The target was the protein component of ribonuclease P from an Acidobacteriota bacterium: MKPQKLRNSKQFRRVYDHGKRFHAPYFSIFFLSNEEAVQRIGITVTRKIGSAVVRNRCKRRLREIIKQYFPAVTGDCEWEKIGLDMVINVRSSFIDSSFDELKKSFSKVVDRYYLSVFDEQQKKAVNEECE

The starting binder was a nanobody, numbered sequentially rather than by an antibody scheme: QVQLQESGGGLVQPGGSLRLSCSASGSISDIHSMGWYRQALGKQRELVANINSFGRINYIDSVKGRFTISRDNAKNMVYLQMNSLKPEDTAVYFCNAAILRRGDGYYYKRYWGQGTQVTVSS

Folding the sequences together gives this model.
Amino acid sequence: MKPQKLRNSKQFRRVYDHGKRFHAPYFSIFFLSNEEAVQRIGITVTRKIGSAVVRNRCKRRLREIIKQYFPAVTGDCEWEKIGLDMVINVRSSFIDSSFDELKKSFSKVVDRYYLSVFDEQQKKAVNEECE
Amino acid sequence: QVQLQESGGGLVQPGGSLRLSCSASGSISDIHSMGWYRQALGKQRELVANINSFGRINYIDSVKGRFTISRDNAKNMVYLQMNSLKPEDTAVYFCNAAILRRGDGYYYKRYWGQGTQVTVSS
Repeated sequence: MKPQKLRNSKQFRRVYDHGKRFHAPYFSIFFLSNEEAVQRIGITVTRKIGSAVVRNRCKRRLREIIKQYFPAVTGDCEWEKIGLDMVINVRSSFIDSSFDELKKSFSKVVDRYYLSVFDEQQKKAVNEECE
Repeated sequence: QVQLQESGGGLVQPGGSLRLSCSASGSISDIHSMGWYRQALGKQRELVANINSFGRINYIDSVKGRFTISRDNAKNMVYLQMNSLKPEDTAVYFCNAAILRRGDGYYYKRYWGQGTQVTVSS
């Protein structure tokens, strides 16, 4: 199963209003942890990035980066899933950057945030996983 | 699968010190963090301290300045030096290891030792 999409303006607004913003060379990412054990991703490519052709290419490349970052492997009931909503805003520098550099930059930011959420979750009371 | 074994618990007077040790075996290359939890009688198991694979350390406020966690990656050991012990530190102390795995999101699983009793009393 792949990450879900953020679908409506209310979901995007919640992430923008309550999330943490991280700046990277090629994009800005807002992160908001959730209590639903789901992964949701929204992509924003504004009109100032370029024409519809340029914006659609950015979206396709970013979707491929996300697909490679989140392989289609799911945990079983013995594993806890970290719930996270993110909104990725593409910057103009993304347009002509190499795929490998974009992947490295994306992984660096996203790994760091997931680890911080994991560390916070270690402070919670401990329960058995499967019944 | 990860197996964890604690040692070093015991009975000590208030103000005393103990050093807990934990060894990890099995699928140890995937361990992202190791640490210590404790459970006093009638209470929930709570974090005491942990250290992740990048060296970031967390303590609960009640042990800061008194307890020190350290990790020997070559030996897959984690240690908890407990100084200035108080009666409220009395609990079963559990070694913990956590594996973090990426899939269609991030997943984690926690592994536990059998526990070692620490008793602080006159």

The site combined target helix residues, including Tyr69, Asp111, Tyr114, Leu115 and Phe118, with loops around Pro71, Glu78 to Ile82, and Val126. The binder's CDR3 loop supplied most contacts, assisted by its framework. All structures and binding effects reported here came from prediction, not measurement. Each round modified the working design, the best so far, and was compared with it. Substituted residues belong to the binder, and their contact partners to the target.

The first round changed aspartate 104 to serine in CDR3. Asp104 had packed against Met1 and Lys2, made backbone hydrogen bonds with Pro71 and Val73, and formed a salt bridge with Lys81. The predicted outcome was a gain of affinity, and the substitution was kept. Ser104 hydrogen-bonded to the backbones of Met1 and Pro71 and packed against Phe70. A small, neutral hydroxyl may have suited these backbone groups well enough to outweigh the lost salt bridge.

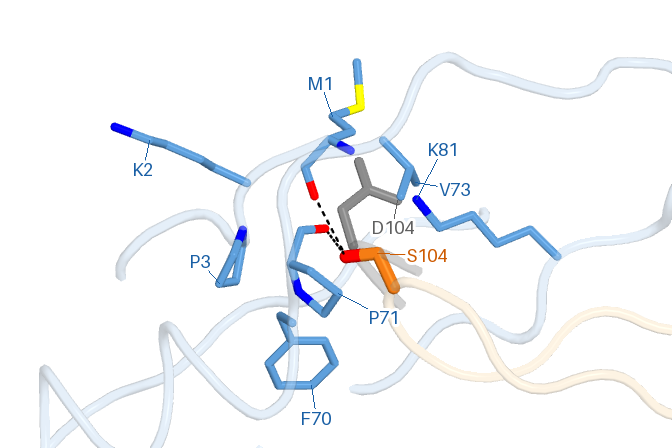
Aspartate 104 to serine, with the old side chain gray, the new one orange, and target residues including Met1, Phe70, Pro71 and Lys81 blue. In every panel, a dashed line is a polar contact in that particular model; the text follows the consensus of the predictions, so the two can differ.

Round two combined glycine 105 to leucine with tyrosine 108 to histidine in CDR3. Gly105 had grazed Phe70 and Tyr114. Tyr108 had packed against Glu80, Ile82 and Phe118, hydrogen-bonded to Glu80 and Gln121, and paired its backbone with Glu80. Binding was expected to decrease sharply. No reliable pose emerged, so neither substitution could be singled out.

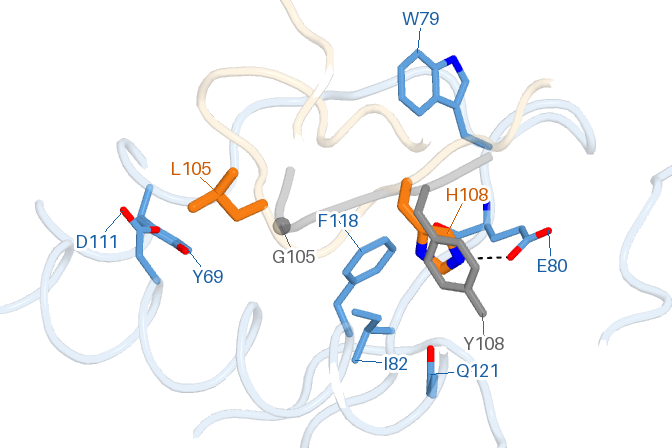
Glycine 105 to leucine and tyrosine 108 to histidine, with target Glu80, Ile82 and Phe118.

Round three changed tyrosine 108 to phenylalanine, removing only the hydroxyl from the side chain that had bonded to Glu80 and Gln121. This was predicted to lower binding. Phe108 preserved the packing and backbone pairing but lacked the other hydrogen bonds, suggesting that the hydroxyl contributed.

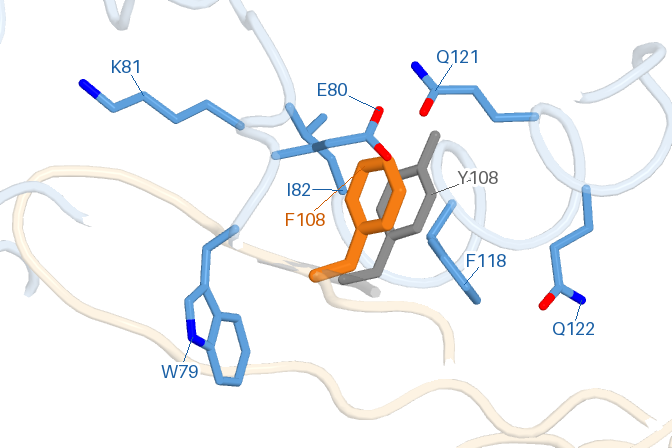
Tyrosine 108 to phenylalanine, with target Glu80, Ile82, Phe118 and Gln121.

Round four paired asparagine 50 to glycine in CDR2 with asparagine 96 to aspartate at the base of CDR3. Both asparagines had lightly touched Gln122. With both applied, modelled binding was reduced. Gly50 remained marginal, Asp96 made no steady contact, and binder Arg45 lost a salt bridge to Glu128. The contacts did not show which substitution was responsible.

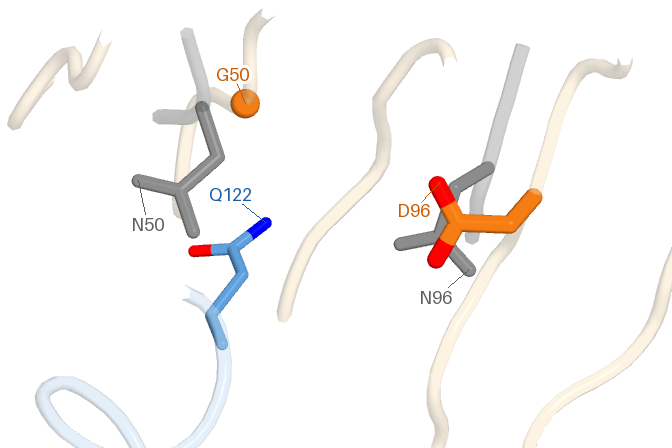
Asparagine 50 to glycine and asparagine 96 to aspartate, with target Gln122.

Round five changed tyrosine 108 to isoleucine, replacing the ring that lay against Glu80, Ile82 and Phe118. Predicted engagement with the target faded greatly. Ile108 kept the backbone pairing and touched Ile82 and Phe118, but lost the side-chain hydrogen bonds and the packing on Glu80. A branched aliphatic group apparently could not cover the same surface as a flat ring.

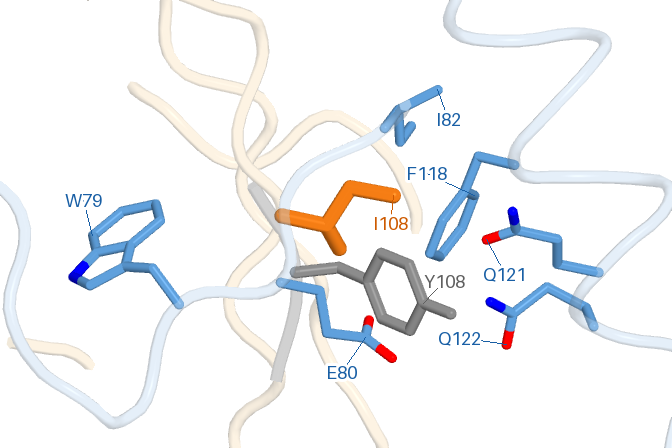
Tyrosine 108 to isoleucine, with target Glu80, Ile82 and Phe118.

Round six changed tyrosine 108 to valine, placing a smaller side chain at the same contact with Glu80, Ile82 and Phe118. The prediction was a large loss of affinity. Val108 kept and lost the same contacts as isoleucine. The series suggested that the hydroxyl helped and that the aromatic ring mattered further.

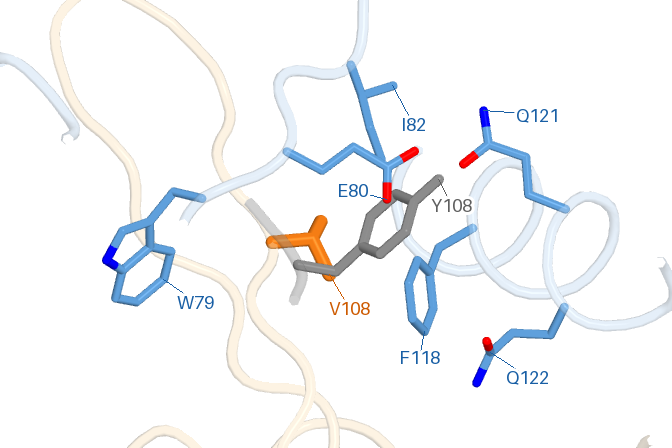
Tyrosine 108 to valine, with target Glu80, Ile82 and Phe118.

Round seven changed leucine 100 to threonine in CDR3. Leu100 had packed against Leu115 and Phe118. Binding was expected to fall far below that of the working design. Thr100 only brushed Trp79, and was probably too short and polar to cover the hydrophobic helix face.

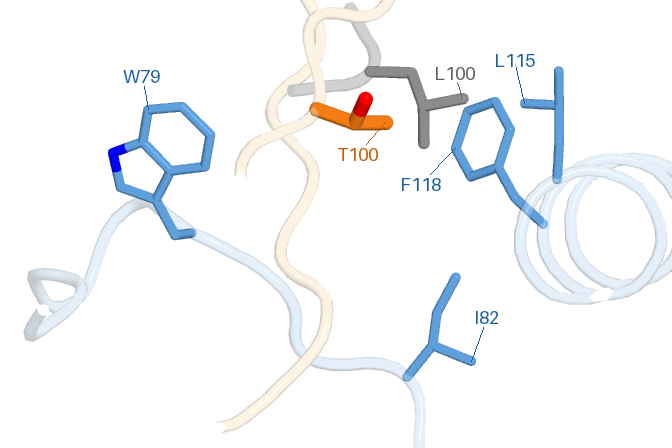
Leucine 100 to threonine, with target Trp79, Leu115 and Phe118.

Round eight changed isoleucine 99 to valine, shortening a CDR3 side chain that had rested on Trp79. The substitution was predicted to lower binding. Val99 still packed there, while binder Trp112 lost contact with Val126. The local contacts offered no clear explanation.

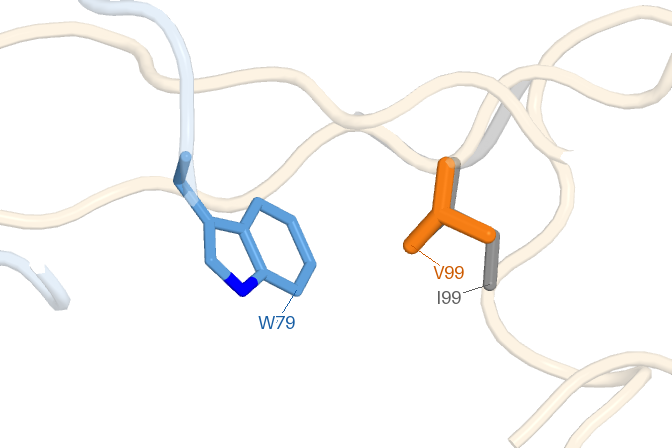
Isoleucine 99 to valine, with target Trp79.

Round nine combined arginine 101 to valine with arginine 102 to phenylalanine in CDR3. Arg101 had packed against Trp79. Arg102 had packed against Tyr69, hydrogen-bonded to its backbone and formed a salt bridge with Asp111. Modelled binding was greatly reduced, and the binder could not be placed with confidence. Removing the partner of Asp111 was a plausible cause, but was not tested alone.

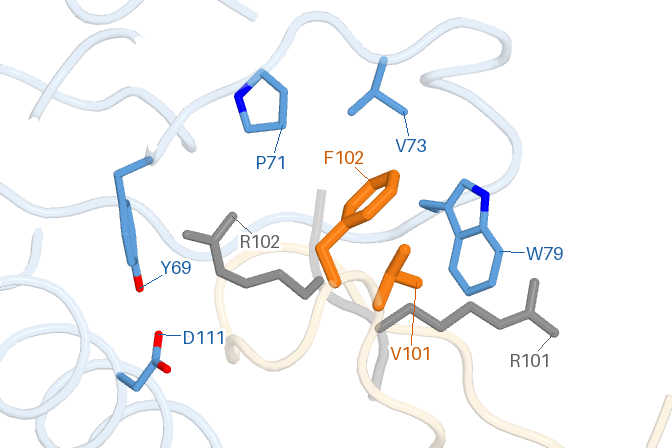
Arginine 101 to valine and arginine 102 to phenylalanine, with target Tyr69, Trp79 and Asp111.

Round ten paired serine 33 to threonine in CDR1 with isoleucine 99 to serine. Ser33 had only skimmed Phe118, and Ile99 had packed against Trp79. Predicted engagement intensified, and both substitutions were carried forward. Thr33 packed against Phe118, perhaps through its added methyl group, while Ser99 still contacted Trp79. Neither could be credited alone, but this contact evidently did not require a large hydrophobic residue at position 99.

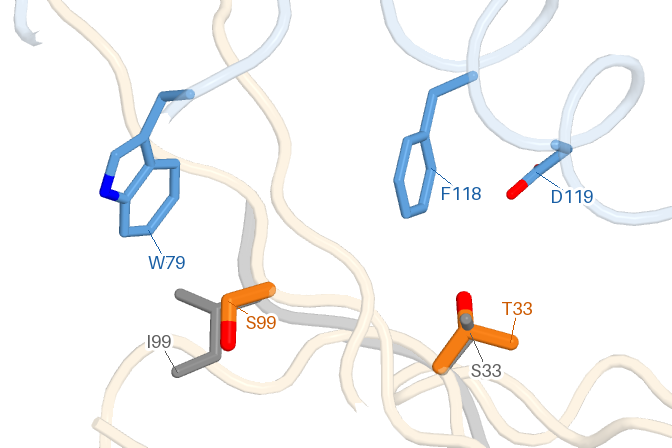
Serine 33 to threonine and isoleucine 99 to serine, with target Trp79 and Phe118.

Round eleven changed lysine 109 to arginine in CDR3. Lys109 had packed against Glu78 and Trp79 and formed a salt bridge with Glu78. Predicted affinity was essentially unchanged, and lysine was retained. Arg109 reproduced these contacts, suggesting that either long, positive side chain could serve.

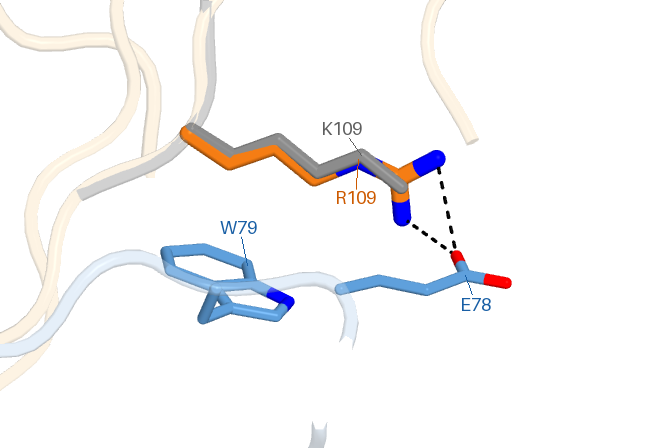
Lysine 109 to arginine, with target Glu78 and Trp79.

Round twelve changed serine 53 to isoleucine at a CDR2 position with no steady target contact. Binding was expected to increase, and the variant became the working design. Ile53 made no steady contact either, so the interface did not explain the gain.

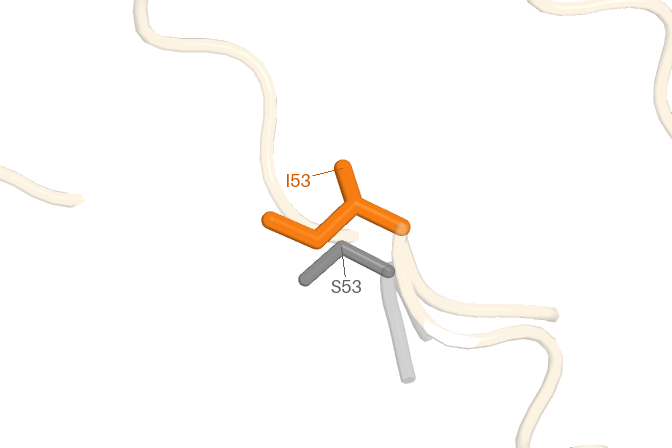
Serine 53 to isoleucine, with no target residue close enough to draw.

Round thirteen changed serine 104 to valine. Ser104 had bonded to the backbones of Met1 and Pro71 and touched Phe70. Introducing valine lowered computed binding. Val104 packed against Met1 and Phe70 without those hydrogen bonds, supporting the inference that a hydroxyl was more useful here than nonpolar bulk.

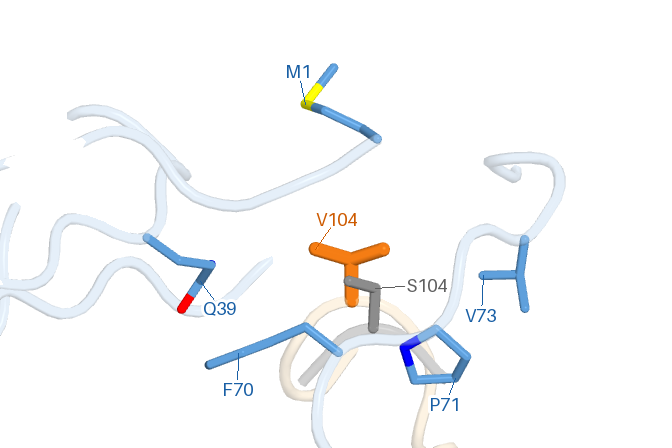
Serine 104 to valine, with target Met1, Phe70 and Pro71.

Round fourteen changed tyrosine 106 to isoleucine in CDR3. Tyr106 had paired its backbone with Ile82, hydrogen-bonded to Asp111, and packed against Asp111 and Tyr114. Predicted binding was much reduced. Ile106 kept the backbone pairing and packed against Ile82 and Tyr114, but lost Asp111. The position probably needed tyrosine's reach and hydrogen-bond donor.

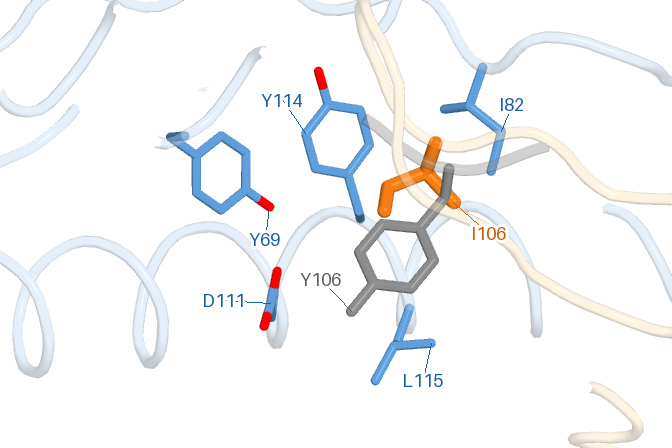
Tyrosine 106 to isoleucine, with target Ile82, Asp111 and Tyr114.

Round fifteen changed tyrosine 111 to leucine at the end of CDR3, where the ring had grazed Trp79. Modelled engagement weakened. Leu111 made no steady target contact. So small a contact change explained little, although the ring may have supported the loop.

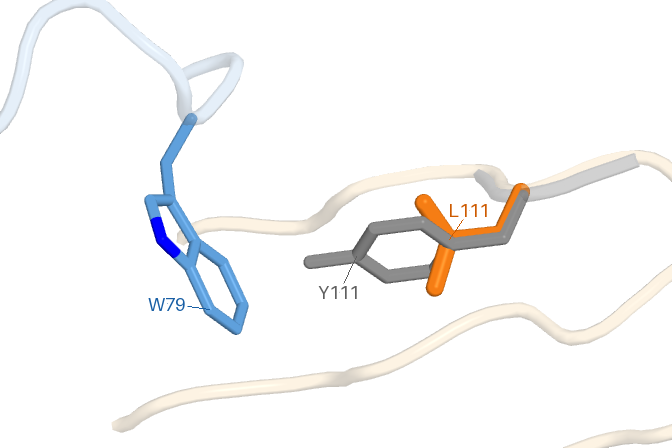
Tyrosine 111 to leucine, with target Trp79.

Round sixteen combined glycine 105 to isoleucine with arginine 110 to histidine in CDR3. Gly105 had lightly touched Phe70 and Tyr114, and Arg110 had brushed Gln121, Gln122, Lys124 and Val126. The predicted outcome was a large loss of affinity. Ile105 packed against Met1, Gln39, Phe70 and Lys81, and His110 hydrogen-bonded to Gln122, but binder Thr33 left Phe118 and framework contacts were lost. Bulk at position 105 may have shifted the binder, although both variants that replaced this glycine carried another substitution.

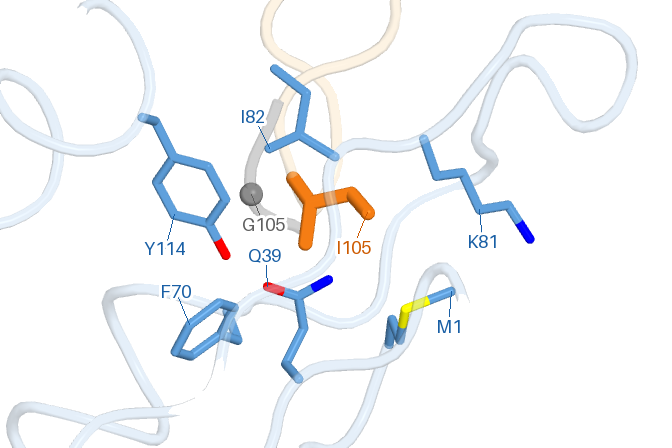
Glycine 105 to isoleucine, with target Met1, Gln39, Phe70 and Lys81.

Round seventeen changed glycine 103 to leucine at a CDR3 position in faint contact with Tyr69 and Pro71. Binding was expected to stay about level, and glycine was retained. Leu103 touched the same residues just as lightly, suggesting that its side chain lay largely outside the interface.

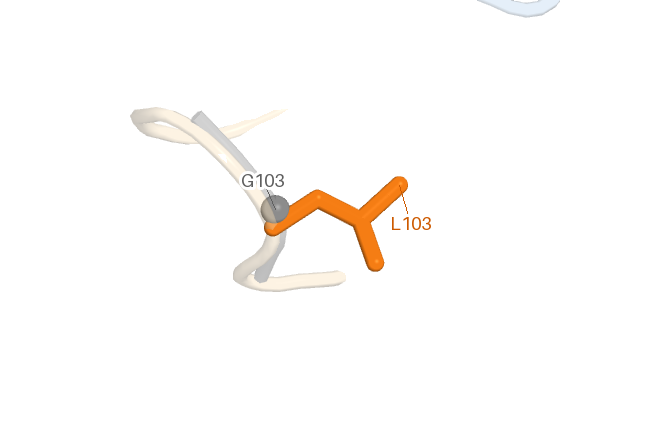
Glycine 103 to leucine, with no target residue close enough to draw.

Round eighteen paired leucine 100 to aspartate with arginine 101 to asparagine. Leu100 had packed against Phe118, and Arg101 against Trp79. The pair was predicted to lower binding severely, and no dependable pose was found. A charge against the hydrophobic helix face would be costly, consistent with the threonine result, but the two effects could not be separated.

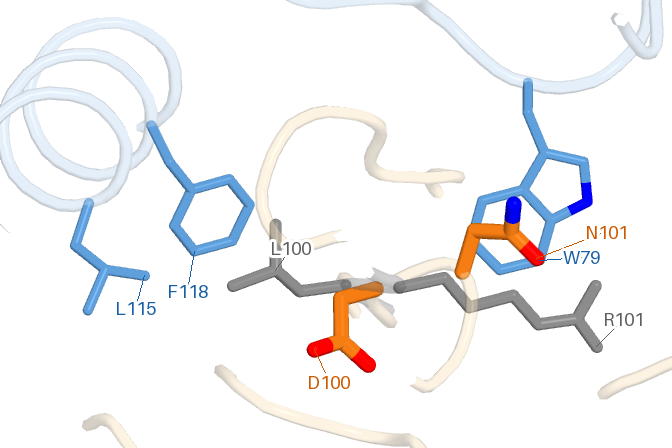
Leucine 100 to aspartate and arginine 101 to asparagine, laid onto the earlier design's pose, with target Trp79, Leu115 and Phe118.

The best design overall came from round twelve and carried Thr33, Ile53, Ser99 and Ser104. Its interface was modelled with confidence, and its predicted binding was far better than that of the starting nanobody.

Its sequence was: QVQLQESGGGLVQPGGSLRLSCSASGSISDIHTMGWYRQALGKQRELVANINIFGRINYIDSVKGRFTISRDNAKNMVYLQMNSLKPEDTAVYFCNAASLRRGSGYYYKRYWGQGTQVTVSS

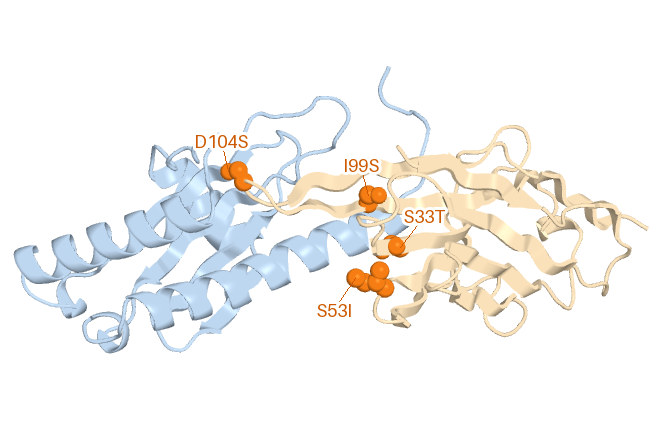
The final complex, with the target pale blue, the binder pale orange, and side chains that differ from the start as orange spheres.

Overall, the predictions favored a CDR3 that paired its backbone with target Glu80 and Ile82 and carried tyrosines at binder positions 106 and 108. The first reached target Asp111 and Tyr114, and the second covered target Glu80, Ile82 and Phe118, although its side-chain hydrogen bonds came and went between models. They also favored hydrophobic leucine at binder position 100 against target Phe118, small polar serine at 104 against the target backbone, and either lysine or arginine at 109 beside target Glu78. Binder Thr33 and Ser99 were favored as a pair, and Ile53 and Tyr111 for reasons the contacts left unclear. Binder Arg101 on target Trp79, Arg102 opposite target Asp111, and Gly105 appeared worth keeping, though none was tested alone. The changes to avoid were aliphatic replacements for the tyrosines, short polar or acidic residues at 100, valine at 99 or 104, and probably bulk at 105, where added contacts accompanied weaker predicted binding.